# Fitting an antibody to ribosomal protein S8

The starting design is an antibody Fv that sits across the strands of ribosomal protein S8 from Prototheca, with its first light-chain loop reaching a neighboring helix. All structures and binding effects here come from computational prediction, not from experiments.

Target sequence: MSSSLTKFQTAIITLKNNLSIKKKLYVLPYTKLIKTTLILAQNAGFIRNVLVVKLSKTKKIILYKQKYVKNKSLINNIVFYSKPGKRFYIKKKNIKNLPNRQITTYILSTNKGVLTDEEAILKNVGGELLISFN

Starting design: VH: QVQLQQPGADLVRPGVSVKLSCKASGYDFTDYLMNWVKQRPGQGLEWIGMIVPEYNETRLSQKFKDKATLTVDKSSSTAYMQLSSPTSEDSAVYYCARFDVTYQDFDYWGQGTLVTVSA VL: DIVLTQSPASLTVSLGQRATISCRASKSLYFYNYNYLEWYQQKPGQPPKLLIYRASNLASGIPARFSGSGSRTDFTLTINPVEADDVATYYCQQTRSFPFTFGGGTKLEIK

A model of the two together, with the target as the first chain:
Amino acid sequence: MSSSLTKFQTAIITLKNNLSIKKKLYVLPYTKLIKTTLILAQNAGFIRNVLVVKLSKTKKIILYKQKYVKNKSLINNIVFYSKPGKRFYIKKKNIKNLPNRQITTYILSTNKGVLTDEEAILKNVGGELLISFN
Amino acid sequence: QVQLQQPGADLVRPGVSVKLSCKASGYDFTDYLMNWVKQRPGQGLEWIGMIVPEYNETRLSQKFKDKATLTVDKSSSTAYMQLSSPTSEDSAVYYCARFDVTYQDFDYWGQGTLVTVSA
Amino acid sequence: DIVLTQSPASLTVSLGQRATISCRASKSLYFYNYNYLEWYQQKPGQPPKLLIYRASNLASGIPARFSGSGSRTDFTLTINPVEADDVATYYCQQTRSFPFTFGGGTKLEIK
């Protein structure tokens, strides 16, 4: 139903599958959700940099560089929560109870924008839990 | 060590397209973007555009969209820029420069090719 | 397009003195924790050479007497102390937004 969430999951699956390939530069299709999620991952220290390139009036791509430590990507695992047809929501009070929050970053879609778990706690909002990565 | 090799000069007749080369060595060609920069004698620097070698995607500045065509040959780690229908305004030094998405900087430059368009 | 205005257009200093070059952007260069402003040195007959990236980070192999500062729209390259080898033209560049653009350059001379 939501082609935006489907496109998001496809892109994150592509990113997840590419973790085994030891390349430094990767390309993803552009959507605002994908871009915002990658920027949040960059700010959390999992991605070196994200660059949006407008190739034409109708086409944008996202270029990004992964971080590697000891020849491994810093993104070890990605978990999906909310899916097309089976959305997953979390109340603000329950965000603090998410597992392993010190090493895991959770991404939420909220009425105050796309946020990390820490940002959602600070802004005192719950929302749709999209993914986590660590 | 990173090197970008360009021919030093090219004498071009007006209207005869010219293809400039930039051979990269010392790094994985597909992990970086290649950019082209124009500098007319005694003047500043002007960005022409860039190419993503792995995916053959290009972005040109509006001024050059009908003047320049960017291509790569991944097997030889070589970037190319073709100037169509050159005029005297196209007489300049043309640099290739490597762009690192990590820092968004031009960290290595070729020596430049002096293009002279004679009447 | 983001316009970069450098001042002065030329600068003459004595050996051992401090040189300061300004670059002003028509639009903020700040984006997610960084200012995307670069400084280059260019000597006659040579390509530009990266000095500073992200406004304040010294590029590999560049002496510590070069430094960059500033944020958003106002940026400065400082050379202290100036040495004879620093005779060159200096350019700022922004890589915040396409198209990438350069400042007009500042020519440094030693009296």

Antibody residues carry H: or L: for the heavy or light chain and are numbered sequentially along each; target residues have no prefix. H:Val101 lies against Leu25, Leu51, Leu63 and Lys65. Around this largely hydrophobic center, H:Glu54, H:Glu57 and H:Asp100 form salt bridges with Lys23, Lys59 and Lys65, respectively. Each candidate is built on the current lead, initially the starting design, and its mutations carry forward only if it takes the lead.

## The strand face and the neighboring helix

Q: Relative to the current lead, is the candidate with H:V52D and L:R54I predicted to bind more tightly or more loosely?

A: Far more loosely. In the lead, H:Val52 rests on Leu63, while L:Arg54 grazes Arg48 and Asn49. The candidate cannot be placed reliably. Burying a charge beside leucine is a plausible cost, although neither mutation is tested alone.

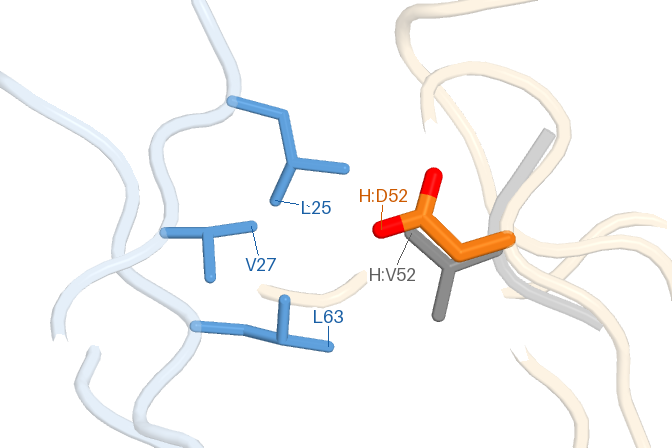
H:V52D is overlaid on the lead's pose near Leu25, Val27 and Leu63, with the old side chain gray, the new one orange and target residues blue. The close-ups each come from a single predicted structure, whose polar contacts are dashed; a bond that most other predictions lack is treated as absent in the text.

Q: What is the expected affinity change with H:Q104F and L:Y34V?

A: A large decrease. H:Gln104 hydrogen-bonds to Asn49 in the lead, and L:Tyr34 only brushes Gln42. No dependable pose emerges, but a phenylalanine side chain cannot supply that hydrogen bond, which may contribute.

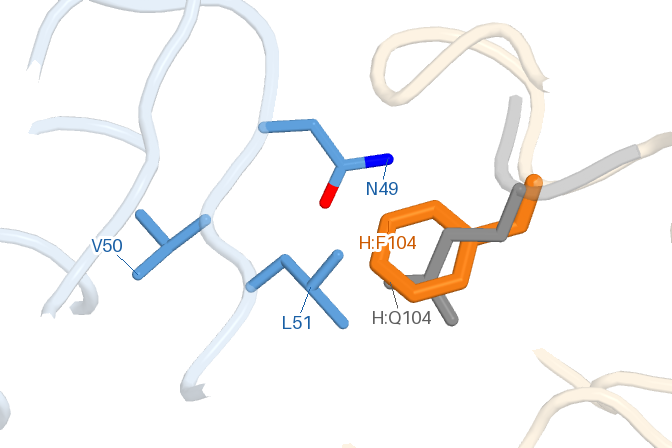
H:Q104F is shown with Asn49, Val50 and Leu51.

Q: Do H:V52I and L:N33P weaken predicted binding?

A: No, it looks unaffected. Isoleucine keeps valine's contact with Leu63, and proline trades a faint touch on Asn43 for one on Gln42. L:Phe31 replaces L:Tyr32 against Ile39, while H:Glu57 leaves Ile61.

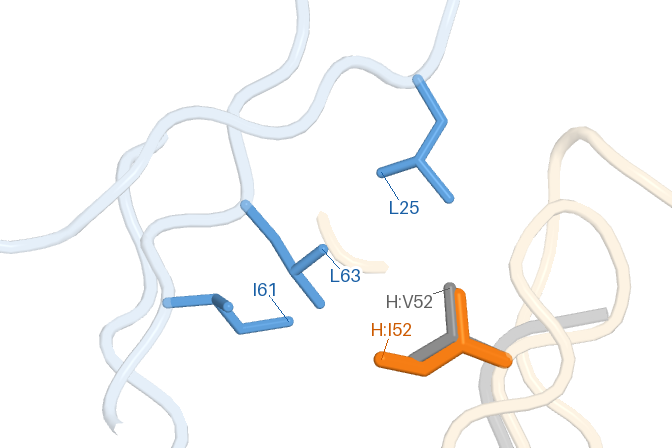
H:V52I is shown with Leu25, Ile61 and Leu63.

Q: Is modelled binding gained or reduced with H:L33K, H:T58L, H:V101L and L:Y36R?

A: Greatly reduced. In the lead, H:Leu33 meets Leu63, H:Thr58 skims Leu55, H:Val101 fills the center and L:Tyr36 hydrogen-bonds to Asn49. The new contacts are too uncertain to describe. Added positive charges may suit this lysine-rich face poorly.

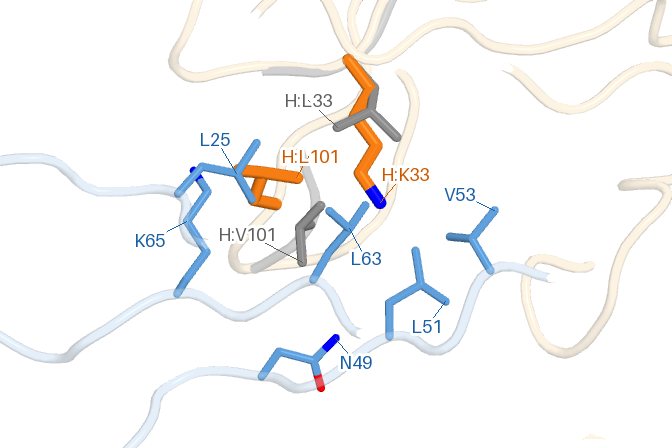
H:V101L and H:L33K are overlaid on the lead's pose near Leu25, Leu51, Leu63 and Lys65.

Q: Do H:R59D and L:F98V make a tighter or a looser predicted binder?

A: Looser. H:Arg59 donates a hydrogen bond to the Lys54 backbone, whereas aspartate lies against Val53 instead. Shrinking L:Phe98 to valine removes its packing with Leu51 and Val53. Either loss could matter.

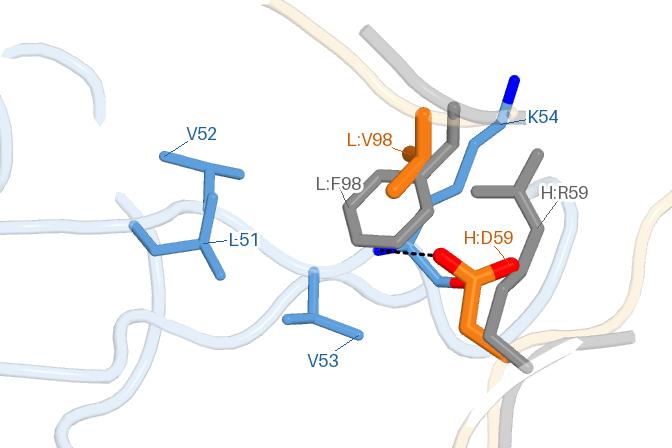
H:R59D and L:F98V are shown with Leu51, Val52, Val53 and Lys54.

Q: What affinity change is expected from H:T30I, H:Y32K, H:M50F and L:Y32F?

A: A large decrease. H:Ile30 loses threonine's hydrogen bond to Lys23, and H:Lys32 puts a positive charge near Lys65, which tyrosine only grazes. Both seem likely costs. H:Phe50 retains methionine's contact with Val53, while L:Phe32 keeps Ile39 and adds Gln42 and Asn43.

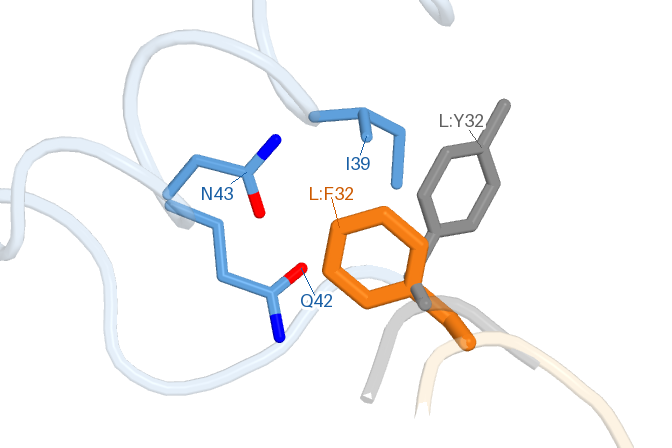
L:Y32F is shown with Ile39, Gln42 and Asn43.

Q: Are H:Y55L and L:Y34N predicted to weaken binding?

A: No, it appears about the same. Leucine covers Val27 as tyrosine does, and L:Asn34 remains marginal at Gln42, so neither ring seems essential here. H:Glu54 and H:Glu57 lose packing with Lys23 and Ile61, respectively, at no evident net cost.

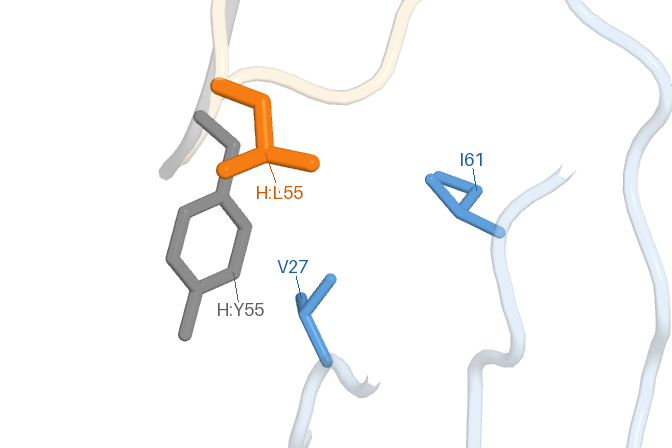
H:Y55L is shown with Val27 and Ile61.

Q: Is computed binding gained or reduced with H:V52I and L:Y32N?

A: Gained, and this candidate becomes the current lead. L:Asn32 exchanges tyrosine's packing against Ile39 for a hydrogen bond to Asn43, and L:Phe31 takes over Ile39. H:Ile52 keeps Leu63, while H:Glu57 leaves Ile61. The earlier, neutral H:V52I candidate shares those packing shifts, which points to the new hydrogen bond without proving its role.

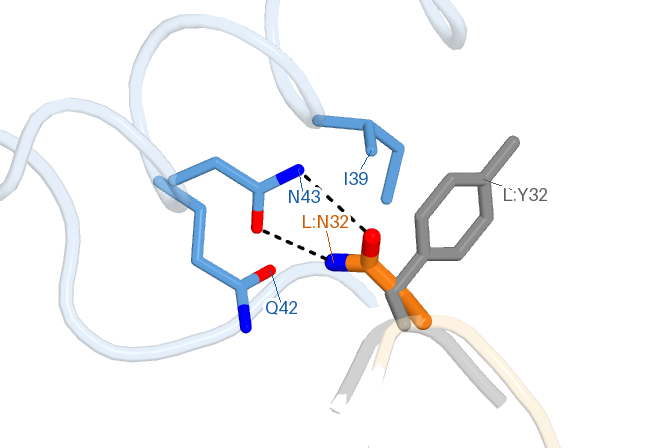
L:Y32N is shown with Ile39, Gln42 and Asn43.

## Around Leu51 and Leu63

Q: Compared with the current lead, is the candidate with H:Y32F and H:F99I a tighter or a looser predicted binder?

A: Looser. H:Phe99 rests on Leu51, but isoleucine finds no lasting contact, perhaps for lack of reach. H:Phe32 skims Leu25 and Lys65 just as tyrosine does. The hydrogen bond from H:Thr30 to Lys23 also disappears.

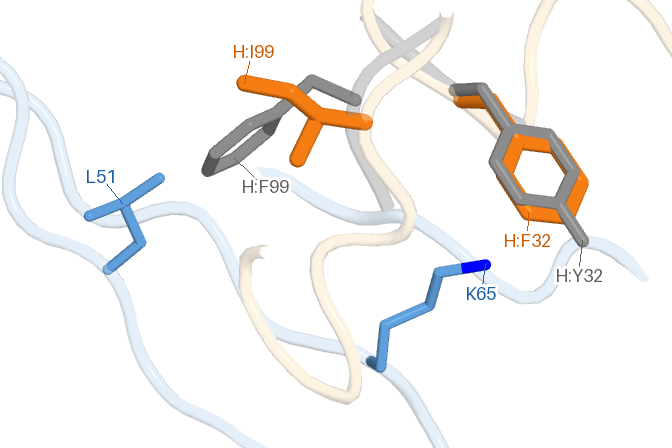
H:Y32F and H:F99I are shown with Leu51 and Lys65.

Q: What is the expected affinity change with H:F99W, H:D100W, H:V101L and H:Q104R?

A: A large decrease. H:Trp99 keeps Leu51 and H:Leu101 broadens the central packing, but polar bonds vanish: the H:Asp100 salt bridge to Lys65 and the hydrogen bonds from H:Val101 and H:Gln104 to Asn49. H:Trp100 instead leans on Lys24 and Lys65, and H:Arg104 on Leu51. H:Asp31, H:Ile52 and H:Thr102 lose contacts too. Bulk apparently cannot replace those polar pairings.

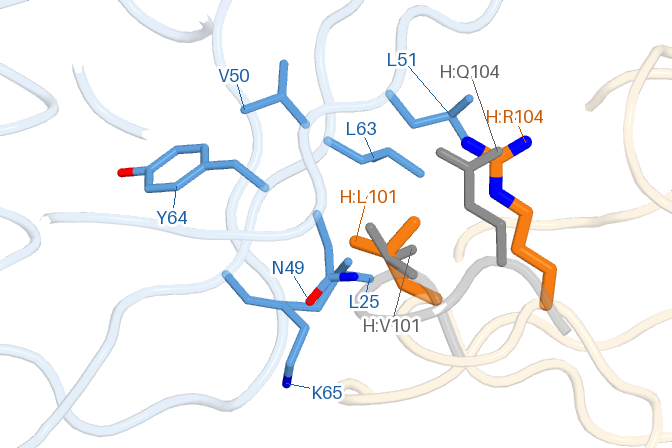
H:V101L and H:Q104R are shown with Leu25, Asn49, Leu51, Leu63 and Lys65.

Q: Do L:F98P and L:F100M weaken modelled binding?

A: No, they strengthen it, and both carry forward. Proline only grazes Val53, where phenylalanine covers Leu51 and Val53, and neither L:Phe100 nor L:Met100 steadily touches the target. These local contacts do not explain the gain.

A shift in seating might. H:Tyr55 gains Tyr26, H:Arg59 gains Leu55 and L:Tyr36 recovers its starting hydrogen bond to Asn49, although H:Met50 leaves Val53 and H:Val101 leaves Leu51.

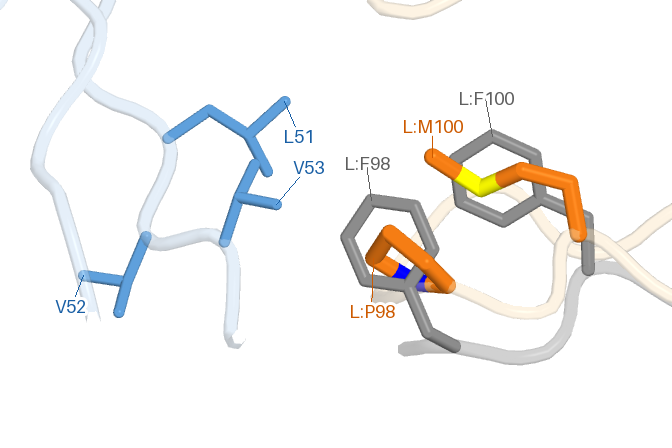
L:F98P and L:F100M are shown with Leu51, Val52 and Val53.

Q: Is predicted binding gained or reduced with H:L33V, H:I52V, H:T58V and H:V101L?

A: Gained, making this the current lead. H:Leu101 keeps valine's contacts, including its backbone hydrogen bond to Asn49, and adds packing with Asn49, Leu51 and Tyr64. H:Val33 draws back from Leu63, the restored H:Val52 stays against it, and H:Val58 still only brushes Leu55.

Elsewhere, H:Met50 and H:Glu57 regain Val53 and Ile61, and H:Thr102 leaves Arg48 to hydrogen-bond with Lys65. H:Asp31 and L:Tyr36 lose their bonds to Lys65 and Asn49. H:V101L also appears in two much poorer candidates, so any benefit probably depends on its neighbors.

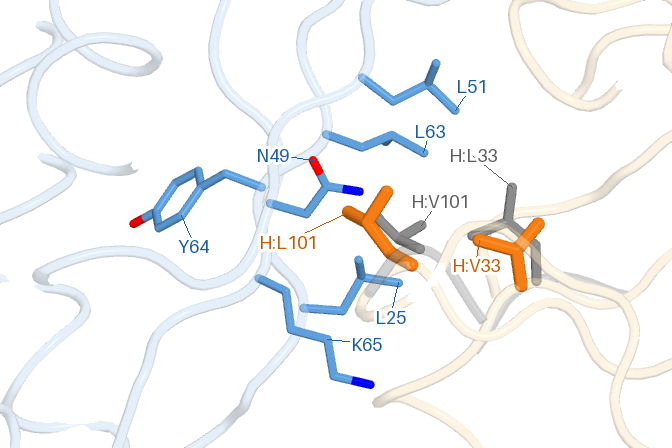
H:V101L and H:L33V are shown with Leu25, Asn49, Leu51, Leu63, Tyr64 and Lys65.

## The lysine rim

Q: Relative to the current lead, do H:D31N and H:R59G give a tighter or a looser modelled binder?

A: Looser. Asparagine preserves the packing and hydrogen bond of H:Asp31 with Lys24 but, being neutral, loses the salt bridge to Lys23. Glycine gives up arginine's bond to the Lys54 backbone and most of its contact with Leu55. The two effects cannot be separated.

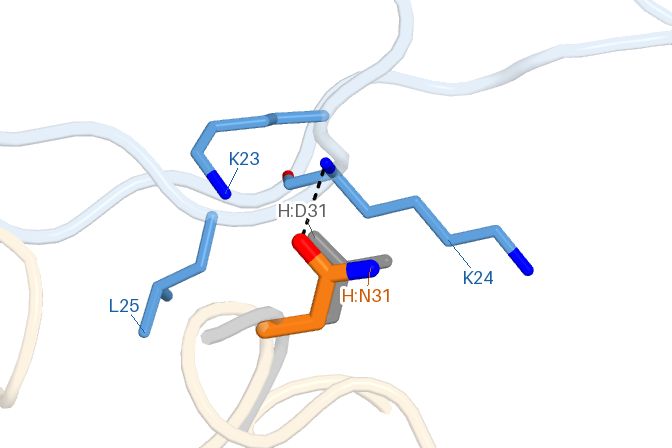
H:D31N is shown with Lys23, Lys24 and Leu25.

Q: How is affinity expected to change with H:Y32N, H:V33L, H:Y55D and H:T102A?

A: It falls sharply. H:Asn32 gains a hydrogen bond to Lys65, and H:Leu33 closes in on Leu25 and Leu63. However, H:Asp55 loses Tyr26 while keeping Val27, and H:Ala102 swaps threonine's bond to Lys65 for contact with Arg48.

H:Asp28 and H:Thr30 release Lys23 and H:Met50 leaves Val53, though H:Glu54 bonds to Lys23 and the H:Asp31 backbone to Lys65. These mixed changes offer no single explanation; a charge against hydrophobic Val27 may contribute.

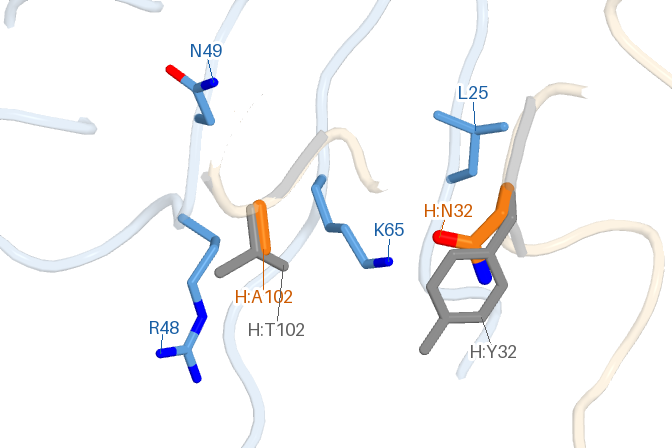
H:T102A and H:Y32N are shown with Leu25, Arg48, Asn49 and Lys65.

Q: Do H:D31A and L:Y36F weaken computed binding?

A: Yes, they do. Alanine loses aspartate's salt bridge to Lys23 and hydrogen bond to the Lys24 backbone, and H:Asp28 and H:Thr30 lose their bonds to Lys23 as well. L:Phe36 gives up only a faint touch on Asn49, so the disrupted Lys23 network is the likelier cause.

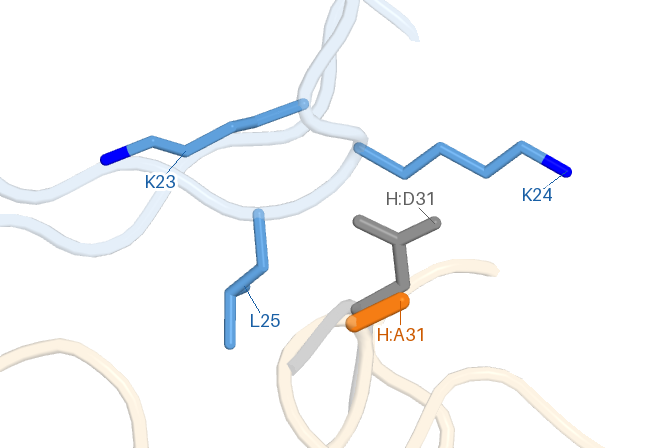
H:D31A is shown with Lys23, Lys24 and Leu25.

Q: Is predicted binding gained or reduced with H:D100E and L:Y36N?

A: Neither; it is essentially unchanged, and the current lead stays. Glutamate maintains the salt bridge to Lys65, suggesting that charge matters more than length here. L:Asn36 loses a marginal contact with Asn49, and H:Thr102 trades its Lys65 hydrogen bond for packing against Arg48.

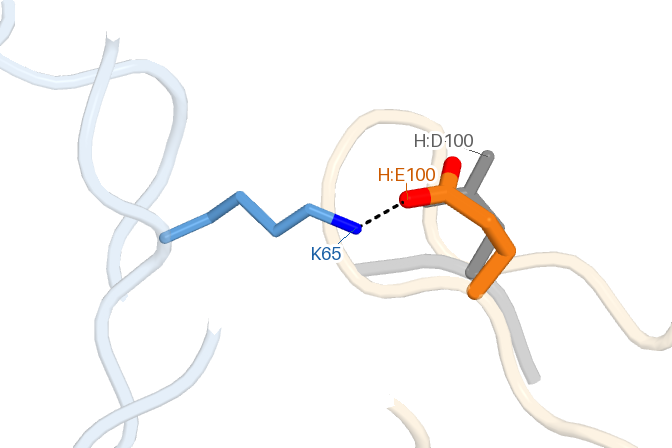
H:D100E is shown with Lys65.

## The whole interface

The best design carries H:L33V, H:T58V, H:V101L, L:Y32N, L:F98P and L:F100M. It is predicted to bind far better than the starting design, with a confidently modelled interface.

Best design: VH: QVQLQQPGADLVRPGVSVKLSCKASGYDFTDYVMNWVKQRPGQGLEWIGMIVPEYNEVRLSQKFKDKATLTVDKSSSTAYMQLSSPTSEDSAVYYCARFDLTYQDFDYWGQGTLVTVSA VL: DIVLTQSPASLTVSLGQRATISCRASKSLYFNNYNYLEWYQQKPGQPPKLLIYRASNLASGIPARFSGSGSRTDFTLTINPVEADDVATYYCQQTRSPPMTFGGGTKLEIK

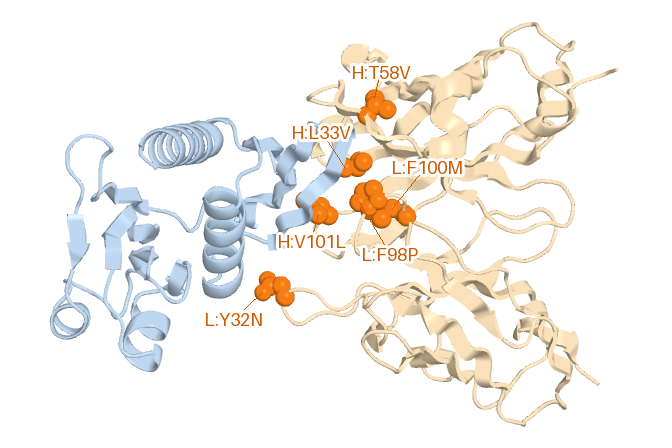
The whole complex shows the target in pale blue, the antibody in pale orange and side chains that differ from the start as orange spheres.

On the strand face, the predictions favor fitted hydrophobic side chains: H:Leu101 amid Leu25, Leu51 and Leu63, H:Phe99 on Leu51, and valine or isoleucine at H:52 against Leu63. On the helix, they favor L:Phe31 against Lys35 and Ile39, with the small, polar L:Asn32 hydrogen-bonding to Gln42 and Asn43.

Around the rim, they favor acids and hydrogen-bonding groups: H:Asp28, H:Thr30 and H:Asp31 at Lys23, aspartate or glutamate at H:100 for Lys65, H:Gln104 at Asn49, and H:Arg59 at the Lys54 backbone.

They disfavor charges in the hydrophobic center, a positive charge beside Lys65, loss of the Lys23 network, and bulk in place of polar bonds. Because every candidate combines mutations, each of these preferences remains an inference.